A binder at this site has to fit an exposed loop, whose backbone offers hydrogen bonds, as well as neighbouring helices that mix nonpolar and charged side chains. The target was a bacterial Thoeris protein ThsB TIR-like domain-containing protein, and the binder was a nanobody. All structures and binding effects described here were computed, not measured, and may be mistaken.

Target sequence: MTTPNIFISHRWAYADDYDKLVDKFEEYSFSYLDYSVPINDPLDEDKTNKIKIALKEQIRQCNYLIIFANMAMANSYWCKYEIEVATHFNKPILSIKPHGYAGNIPTFIQNADTEGGPVGFNTPAIIRKICNKLDHPIPSGV

Starting nanobody: EVQLVESGGGVVQPGGSLRLSCVASRITVSDNNMAWYRQTPGNQRDWLATIYLAGVTDYADSVKGRFTVSRDNAKNTVYLQMNSLRPEDTALYYCRDLQHHYWGQGTLVTVSS

In silico complex, binder last:
Amino acid sequence: MTTPNIFISHRWAYADDYDKLVDKFEEYSFSYLDYSVPINDPLDEDKTNKIKIALKEQIRQCNYLIIFANMAMANSYWCKYEIEVATHFNKPILSIKPHGYAGNIPTFIQNADTEGGPVGFNTPAIIRKICNKLDHPIPSGV
Amino acid sequence: EVQLVESGGGVVQPGGSLRLSCVASRITVSDNNMAWYRQTPGNQRDWLATIYLAGVTDYADSVKGRFTVSRDNAKNTVYLQMNSLRPEDTALYYCRDLQHHYWGQGTLVTVSS
């Protein structure tokens, strides 16, 4: 039984929601490999091309992609690219509403979601969705 | 359990160079995203550089052009080459396995006259 390869779309400058999710995954003993590429949005075309290679390869290898359903992520150059690549490879995409987020849920993210989201930030429910999709055992206590 | 052991830290004058090493066990560095961070007392760990699976690298603005991350797959080791060191680079430097979220113990770099 293989450990899930999960790509969590985030930018290191906006990593609070990512950090909360990773902490919660650890709290619930959810075993996964983090295939994320947490790069800030680019200013340089040359670096953009090199990063696209890394993103494409890591998304190709992932089993499941998580995105955060807020306007900052919808406007992120890399978040848009990651969604395009994940859609091209037919990867499951689940969007999560950040804790306390009261803004509009971006249409672009809603349209990209393949897994019945956007869902609230409820970690046991998120783990169950991933495990059920990938036919992976649900950790005890979830 | 993954183990990451950093070495190569020390005292160096401004403008000097150091090469840090991170030897990994129970993972293969070429199959993982590997990163370097640093931490000064009372502050969060700051990301510096990452080497991704395909060998592509990325750097924080504060170190671009001065630091280079690389790896030697035969030695299962990730390196951080630090050039043109400044007093502001004084910190505890950590290697991190971004896929498993494991940290090494850190190696101290002091840049002073």
């Amino acid at each position: 039984m293989t450990t899930p390869n999960i790509f969590i779309s985030h930018r290191w400058a906006y990593a609070d929601d990512y950090d909360k999710l990773v902490d919660k995954f650890e709290e619930y003993s959810f075993s996964y490999l983090d295939y994320s590429v947490p790069i800030n949005d680019p200013l340089d075309e040359d670096k953009t091309n090199k990063i696209k290679i890394a993103l494409k390869e890591q998304i190709r290898q992932c089993n499941y992609l998580i995105i955060f359903a807020n306007m900052a992520m919808a406007n992120s150059y890399w978040c848009k690219y990651e969604i395009e690549v994940a859609t091209h490879f037919n990867k499951p995409i689940l969007s999560i509403k950040p804790h306390g987020y009261a803004g509009n849920i971006p249409t672009f993210i809603q349209n990209a979601d393949t897994e019945g989201g956007p869902v609230g930030f409820n970690t046991p429910a998120i783990i169950r969705k991933i495990c059920n999709k990938l036919d992976h055992p649900i950790p005890s206590g979830v | 359990e993954v183990q990451l052991v950093e070495s190569g830290g020390g005292v160096v004058q401004p403008g000097g160079s150091l090469r840090l090493s991170c030897v990994a066990s129970r993972i293969t560095v070429s199959d993982n995203n590997m990163a370097w961070y640093r931490q000064t007392p009372g502050n969060q760990r700051d990301w510096l550089a990452t080497i991704y699976l395909a060998g592509v690298t990325d750097y924080a603005d504060s170190v671009k052009g001065r630091f280079t991350v690389s790896r030697d797959n035969a030695k299962n080791t990730v390196y951080l080459q630090m050039n043109s060191l400044r007093p502001e680079d004084t910190a505890l430097y950590y290697c991190r396995d971004l896929q498993h979220h494991y940290w090494g113990q850190g190696t101290l770099v002091t840049v002073s006259s």

Residues are numbered sequentially along each chain, without an antibody scheme. Initially, the binder's CDR3 lay against the target's Tyr18, Val22 and Tyr32 through Tyr35, and its CDR1 reached the target's Ser36. CDR2 met the target's Val37, Ile39, Lys50, Ile51 and Gln58, while framework Trp47 rested on the target's Trp12. Each step made one edit to the best design so far and was compared with it.

Aspartate in place of Asn33, in CDR1, was predicted to be harmful. The asparagine had hydrogen-bonded to the backbone of the target's Ser36, and the variant could not be placed reliably. Aspartate has a similar shape but is charged and lacks a side-chain donor, which may have spoiled that bond. Asn33 stayed.

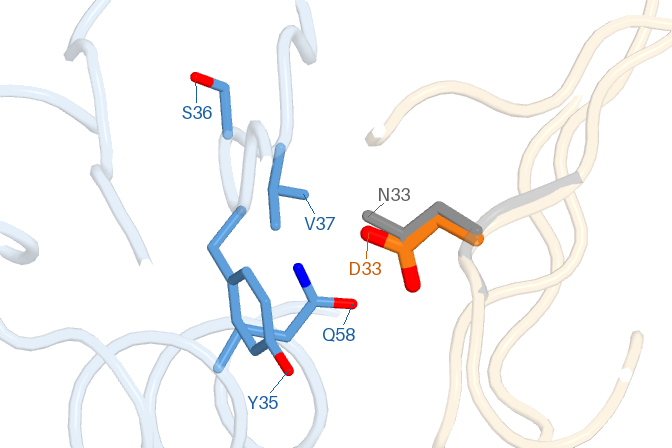
Aspartate in place of binder Asn33, overlaid on the earlier pose near target Tyr35, Ser36 and Val37, with the old side chain gray, the new one orange and target residues blue. Each close-up shows one of several predicted models, with close polar atoms joined by dashes; the text counts only contacts that most of the models share.

In CDR3, tryptophan in place of His101 was predicted to be harmful. Histidine had formed hydrogen bonds with the target's Tyr18 and Asp34 while lying against Val22 and Tyr32. No dependable pose emerged with tryptophan, whose larger ring system probably could not reproduce this polar fit. The edit was dropped.

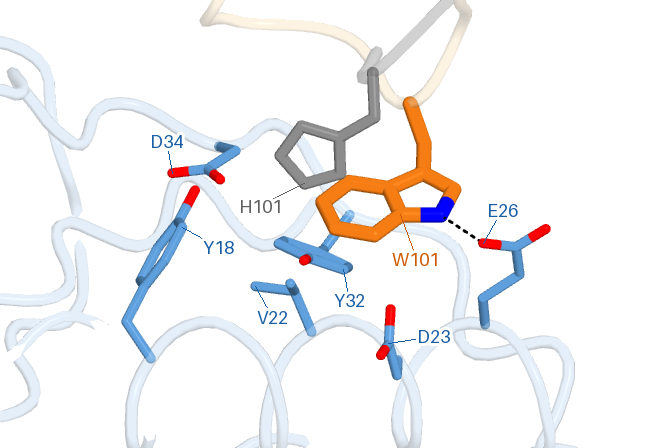
Tryptophan in place of binder His101, near target Tyr18, Val22, Tyr32 and Asp34.

The prediction for arginine in place of Val56, in CDR2, was that it would be harmful. Valine had rested on the target's Lys50 and Ile51, and the variant's position was uncertain. A positive charge beside a lysine, at an otherwise nonpolar contact, was a plausible cause. Valine was retained.

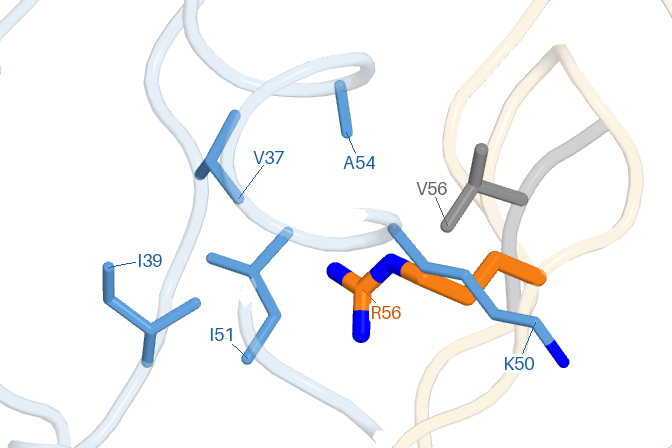
Arginine in place of binder Val56, near target Lys50, Ile51 and Ala54.

Tyrosine in place of Leu53, also in CDR2, was predicted to be harmless, with no clear gain. Both side chains lay against the target's Gln58, suggesting room for a ring. Elsewhere, the backbone of binder Thr57 gained a hydrogen bond to the target's Lys47, while binder His101 lost touch with the target's Tyr32. The starting design remained the best so far.

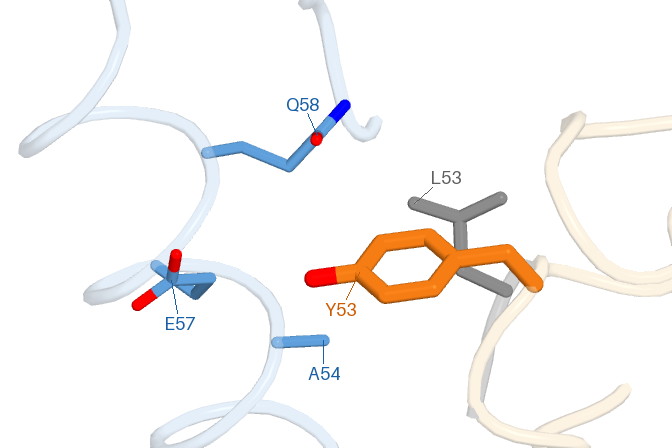
Tyrosine in place of binder Leu53, with the old binder overlaid on the new pose, near target Ala54, Glu57 and Gln58.

Glutamine in place of Asn33 was predicted to be helpful. The hydrogen bond to the backbone of the target's Ser36 persisted, and binder Gln99 came into contact with the target's Leu33. Glutamine keeps the neutral amide that aspartate lacked, and its extra methylene may have let it reach the backbone more comfortably. This became the best design so far.

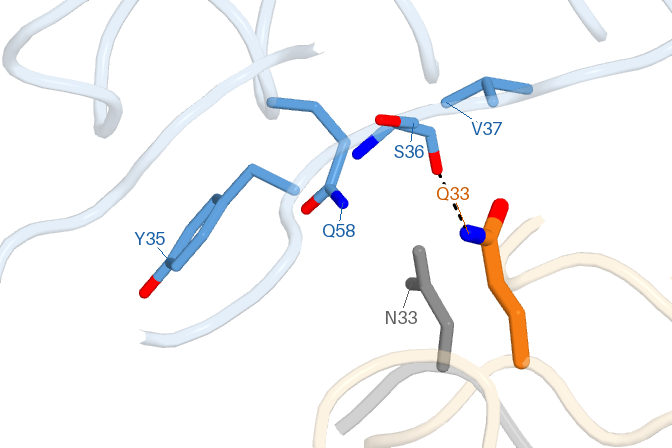
Glutamine in place of binder Asn33, near target Tyr35, Ser36 and Val37.

With phenylalanine in place of Leu53, the edit was predicted to be harmless but no improvement. The ring took over leucine's contact with the target's Gln58. As with tyrosine, the added aromatic surface apparently found nothing more to engage, and leucine stayed.

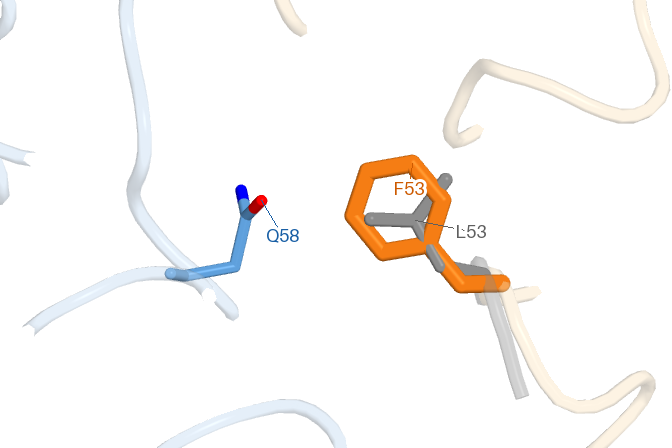
Phenylalanine in place of binder Leu53, beside target Gln58.

Tyrosine in place of Val56 was predicted to be very harmful. In the best design so far, valine sat among the target's Lys47, Lys50 and Ile51, whereas the variant had no reliable placement. A long, rigid side chain with a polar tip may have been hard to accommodate against this helix. The edit was discarded.

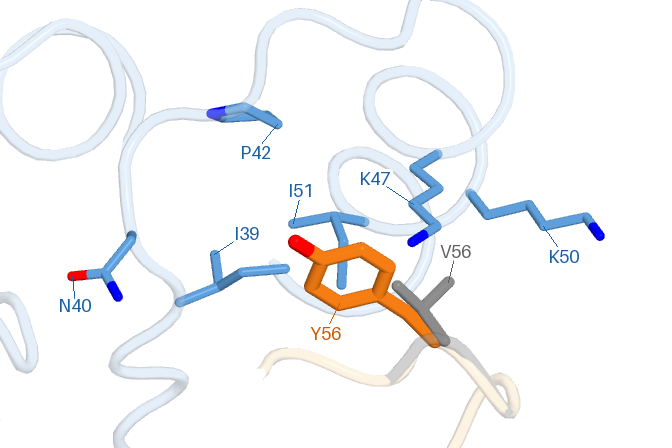
Tyrosine in place of binder Val56, overlaid on the earlier pose near target Lys47, Lys50 and Ile51.

Phenylalanine in place of Val56 was predicted to be harmless, leaving the design about level. The ring kept the target's Lys50 and Ile51 and exchanged Lys47 for Ala54. Binder Tyr52 moved its hydrogen bond from the backbone of the target's Ile39 to that of Pro38. Binder Thr57 gained a backbone bond to the target's Lys47, and binder Asp58 left the target's Ile39. Since a plain ring was tolerated, tyrosine's hydroxyl seemed a likelier problem than its bulk alone. Valine was kept.

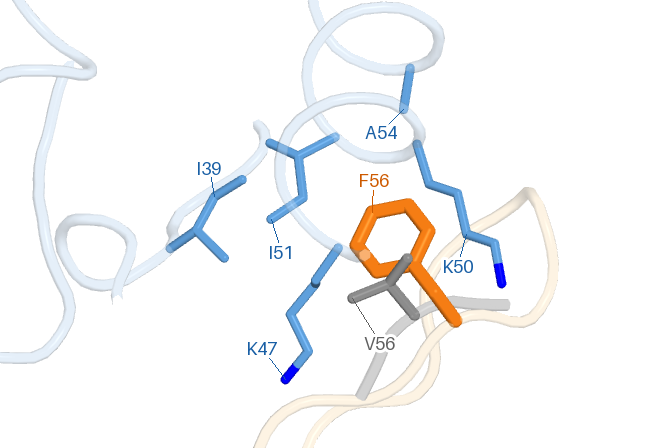
Phenylalanine in place of binder Val56, near target Lys47, Lys50, Ile51 and Ala54.

Tried again, now alongside Gln33, tryptophan in place of His101 was predicted to be very harmful. Histidine had touched the target's Val22 and hydrogen-bonded to Asp34, and once more the variant yielded no trustworthy pose. The repeated result suggested that this spot needed a compact polar ring, and His101 remained.

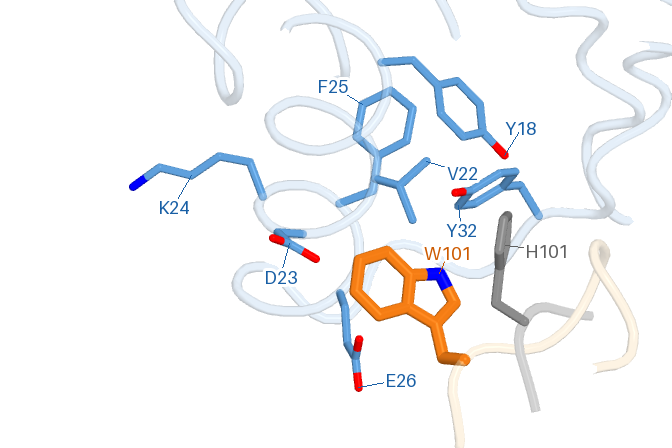
Tryptophan in place of binder His101, overlaid on the earlier pose near target Tyr18, Val22, Glu26 and Tyr32.

One position earlier in CDR3, arginine in place of His100 was predicted to be helpful. Both residues leaned on the target's Leu33, which arginine's aliphatic stem can cover, but the pose shifted. Binder Leu53 gained contact with the target's Tyr35 and a backbone hydrogen bond to Gln58. Binder Tyr52 reached the target's Ala54 and gave up its bonds to Trp12 and the Ile39 backbone, while binder Tyr37 also left Trp12. With no new partner for the arginine itself, the gain may have come from this reseating. The edit was carried forward.

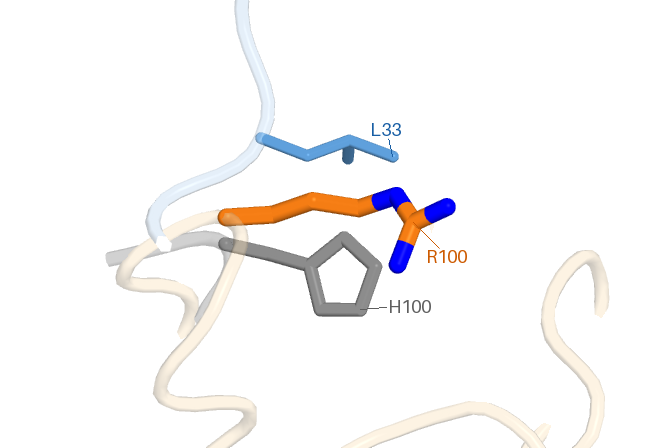
Arginine in place of binder His100, beside target Leu33.

Isoleucine in place of Leu53 was predicted to be helpful. It preserved the contacts with the target's Tyr35 and Gln58, including the backbone hydrogen bond. Binder Val56 now also touched the target's Ala54, and binder Gln99 the target's Leu33. Branching nearer the backbone may have steadied CDR2 in a way the rings had not, although those were tried before the pose shifted. This became the best design so far.

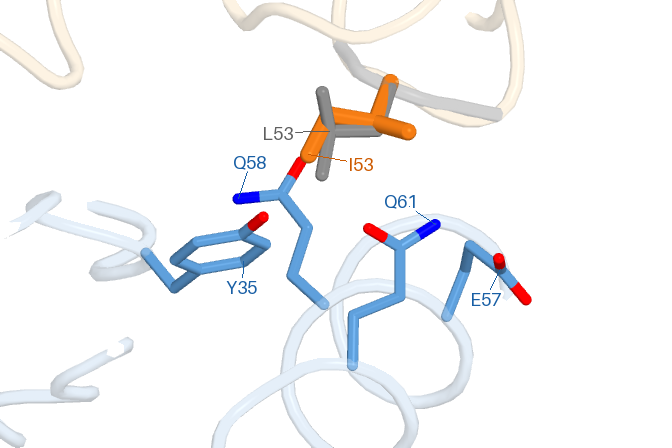
Isoleucine in place of binder Leu53, near target Tyr35, Glu57, Gln58 and Gln61.

For valine in place of Tyr52, in CDR2, the effect was predicted to be harmful. Tyrosine had spanned the target's Val37, Ile51 and Ala54, but valine reached only Val37. The pose moved, and binder Ile53 lost the target's Tyr35 and its backbone bond to Gln58. New contacts, including those of binder Thr50 with the target's Trp12, apparently did not compensate. The large ring was probably needed to bridge loop and helix, and it was retained.

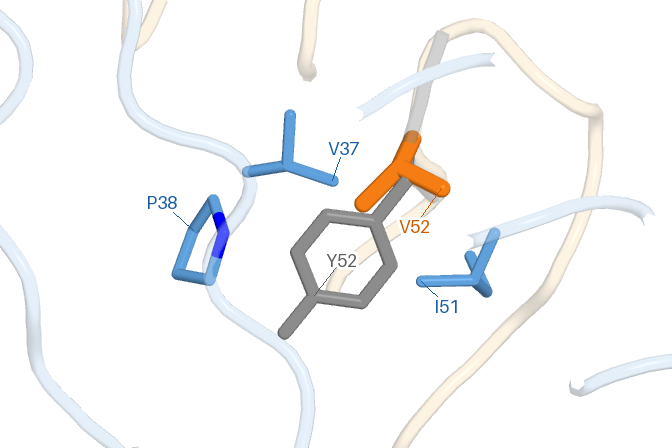
Valine in place of binder Tyr52, with the old binder overlaid on the new pose, near target Val37, Pro38 and Ile51.

Asparagine in place of Gln33, a return to the starting residue, was predicted to be very harmful. The bond to the backbone of the target's Ser36 survived, but the binder shifted. Its Tyr52 left the target's Ile51 and Ala54 for Trp12, Pro38 and Ile39, and its Ile53 lost the target's Tyr35. The shorter amide seemed able to hold the bond only by drawing CDR2 out of position. Gln33 stayed.

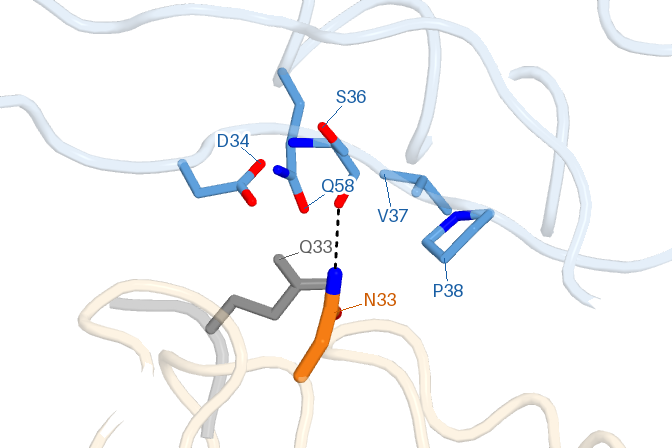
Asparagine in place of binder Gln33, near target Asp34, Ser36 and Val37.

Methionine in place of Ala54, in the binder's CDR2, was predicted to be very harmful. The alanine had touched the target's Glu57, whereas methionine met the target's own Ala54 in a shifted pose. Binder Tyr52 again abandoned the target's Ile51 and Ala54 for Trp12 and Ile39, and binder Ile53 lost the target's Tyr35. The longer side chain probably prevented a close approach to the helix, and alanine was kept.

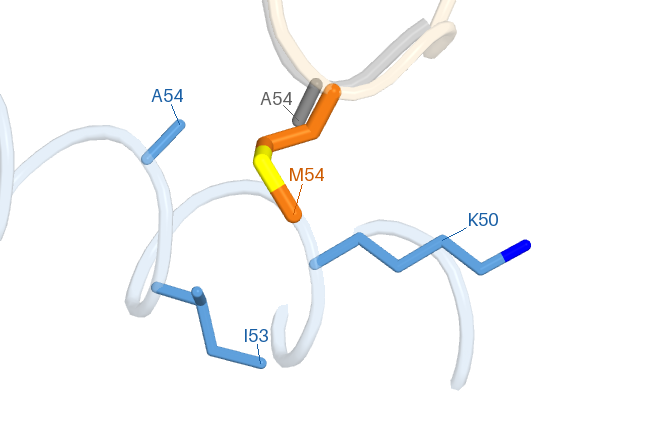
Methionine in place of binder Ala54, with the old binder overlaid on the new pose, near target Lys50, Ile53 and Ala54.

Leucine in place of Gln33 was predicted to be very harmful. Its side chain cannot form glutamine's hydrogen bond to the backbone of the target's Ser36, and no credible pose was found. Taken with the aspartate and asparagine results, this suggested a need for both a neutral amide and sufficient reach. The edit was dropped.

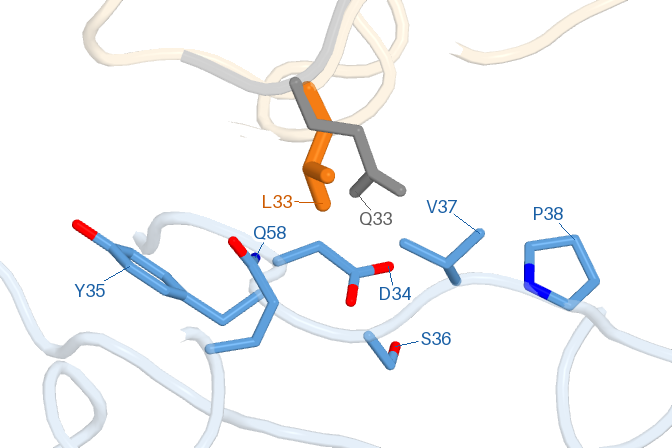
Leucine in place of binder Gln33, near target Tyr35, Ser36 and Val37.

The best design overall carried Gln33, Ile53 and Arg100. It was predicted to bind far better than the starting nanobody, and its interface was modelled with confidence.

Final nanobody: EVQLVESGGGVVQPGGSLRLSCVASRITVSDNQMAWYRQTPGNQRDWLATIYIAGVTDYADSVKGRFTVSRDNAKNTVYLQMNSLRPEDTALYYCRDLQRHYWGQGTLVTVSS

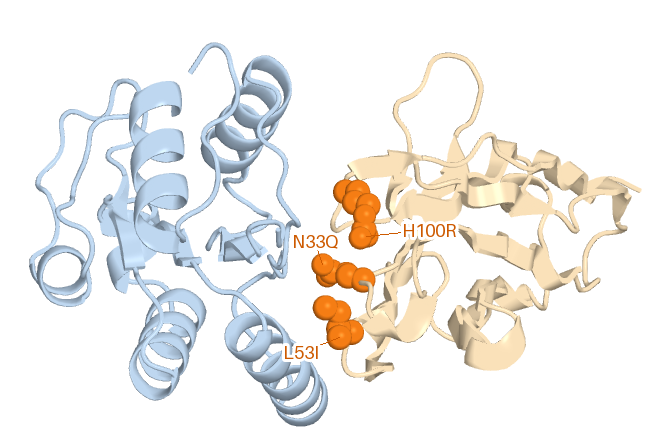
The final complex, with the target pale blue, the binder pale orange and side chains that differ from the start as orange spheres.

Along the target's loop, the predictions favored a long neutral amide at binder position 33, bonded to the Ser36 backbone. In CDR3 they favored Arg100 over the target's Leu33 and a compact, polar His101 against the target's Val22, Tyr32 and Asp34. Binder Gln99, never varied, paired backbone to backbone with the target's Asp34.

Toward the target's helix, they favored a large ring at binder position 52, spanning the target's Val37, Ile51 and Ala54, and isoleucine at 53, against the target's Tyr35 and Gln58. Position 54 was best left small and position 56 nonpolar, while the unvaried binder Asp58 formed a salt bridge with the target's Lys47. The predictions argued against a short, acidic or nonpolar side chain at 33, valine at 52, methionine at 54, arginine or tyrosine at 56, and tryptophan at 101.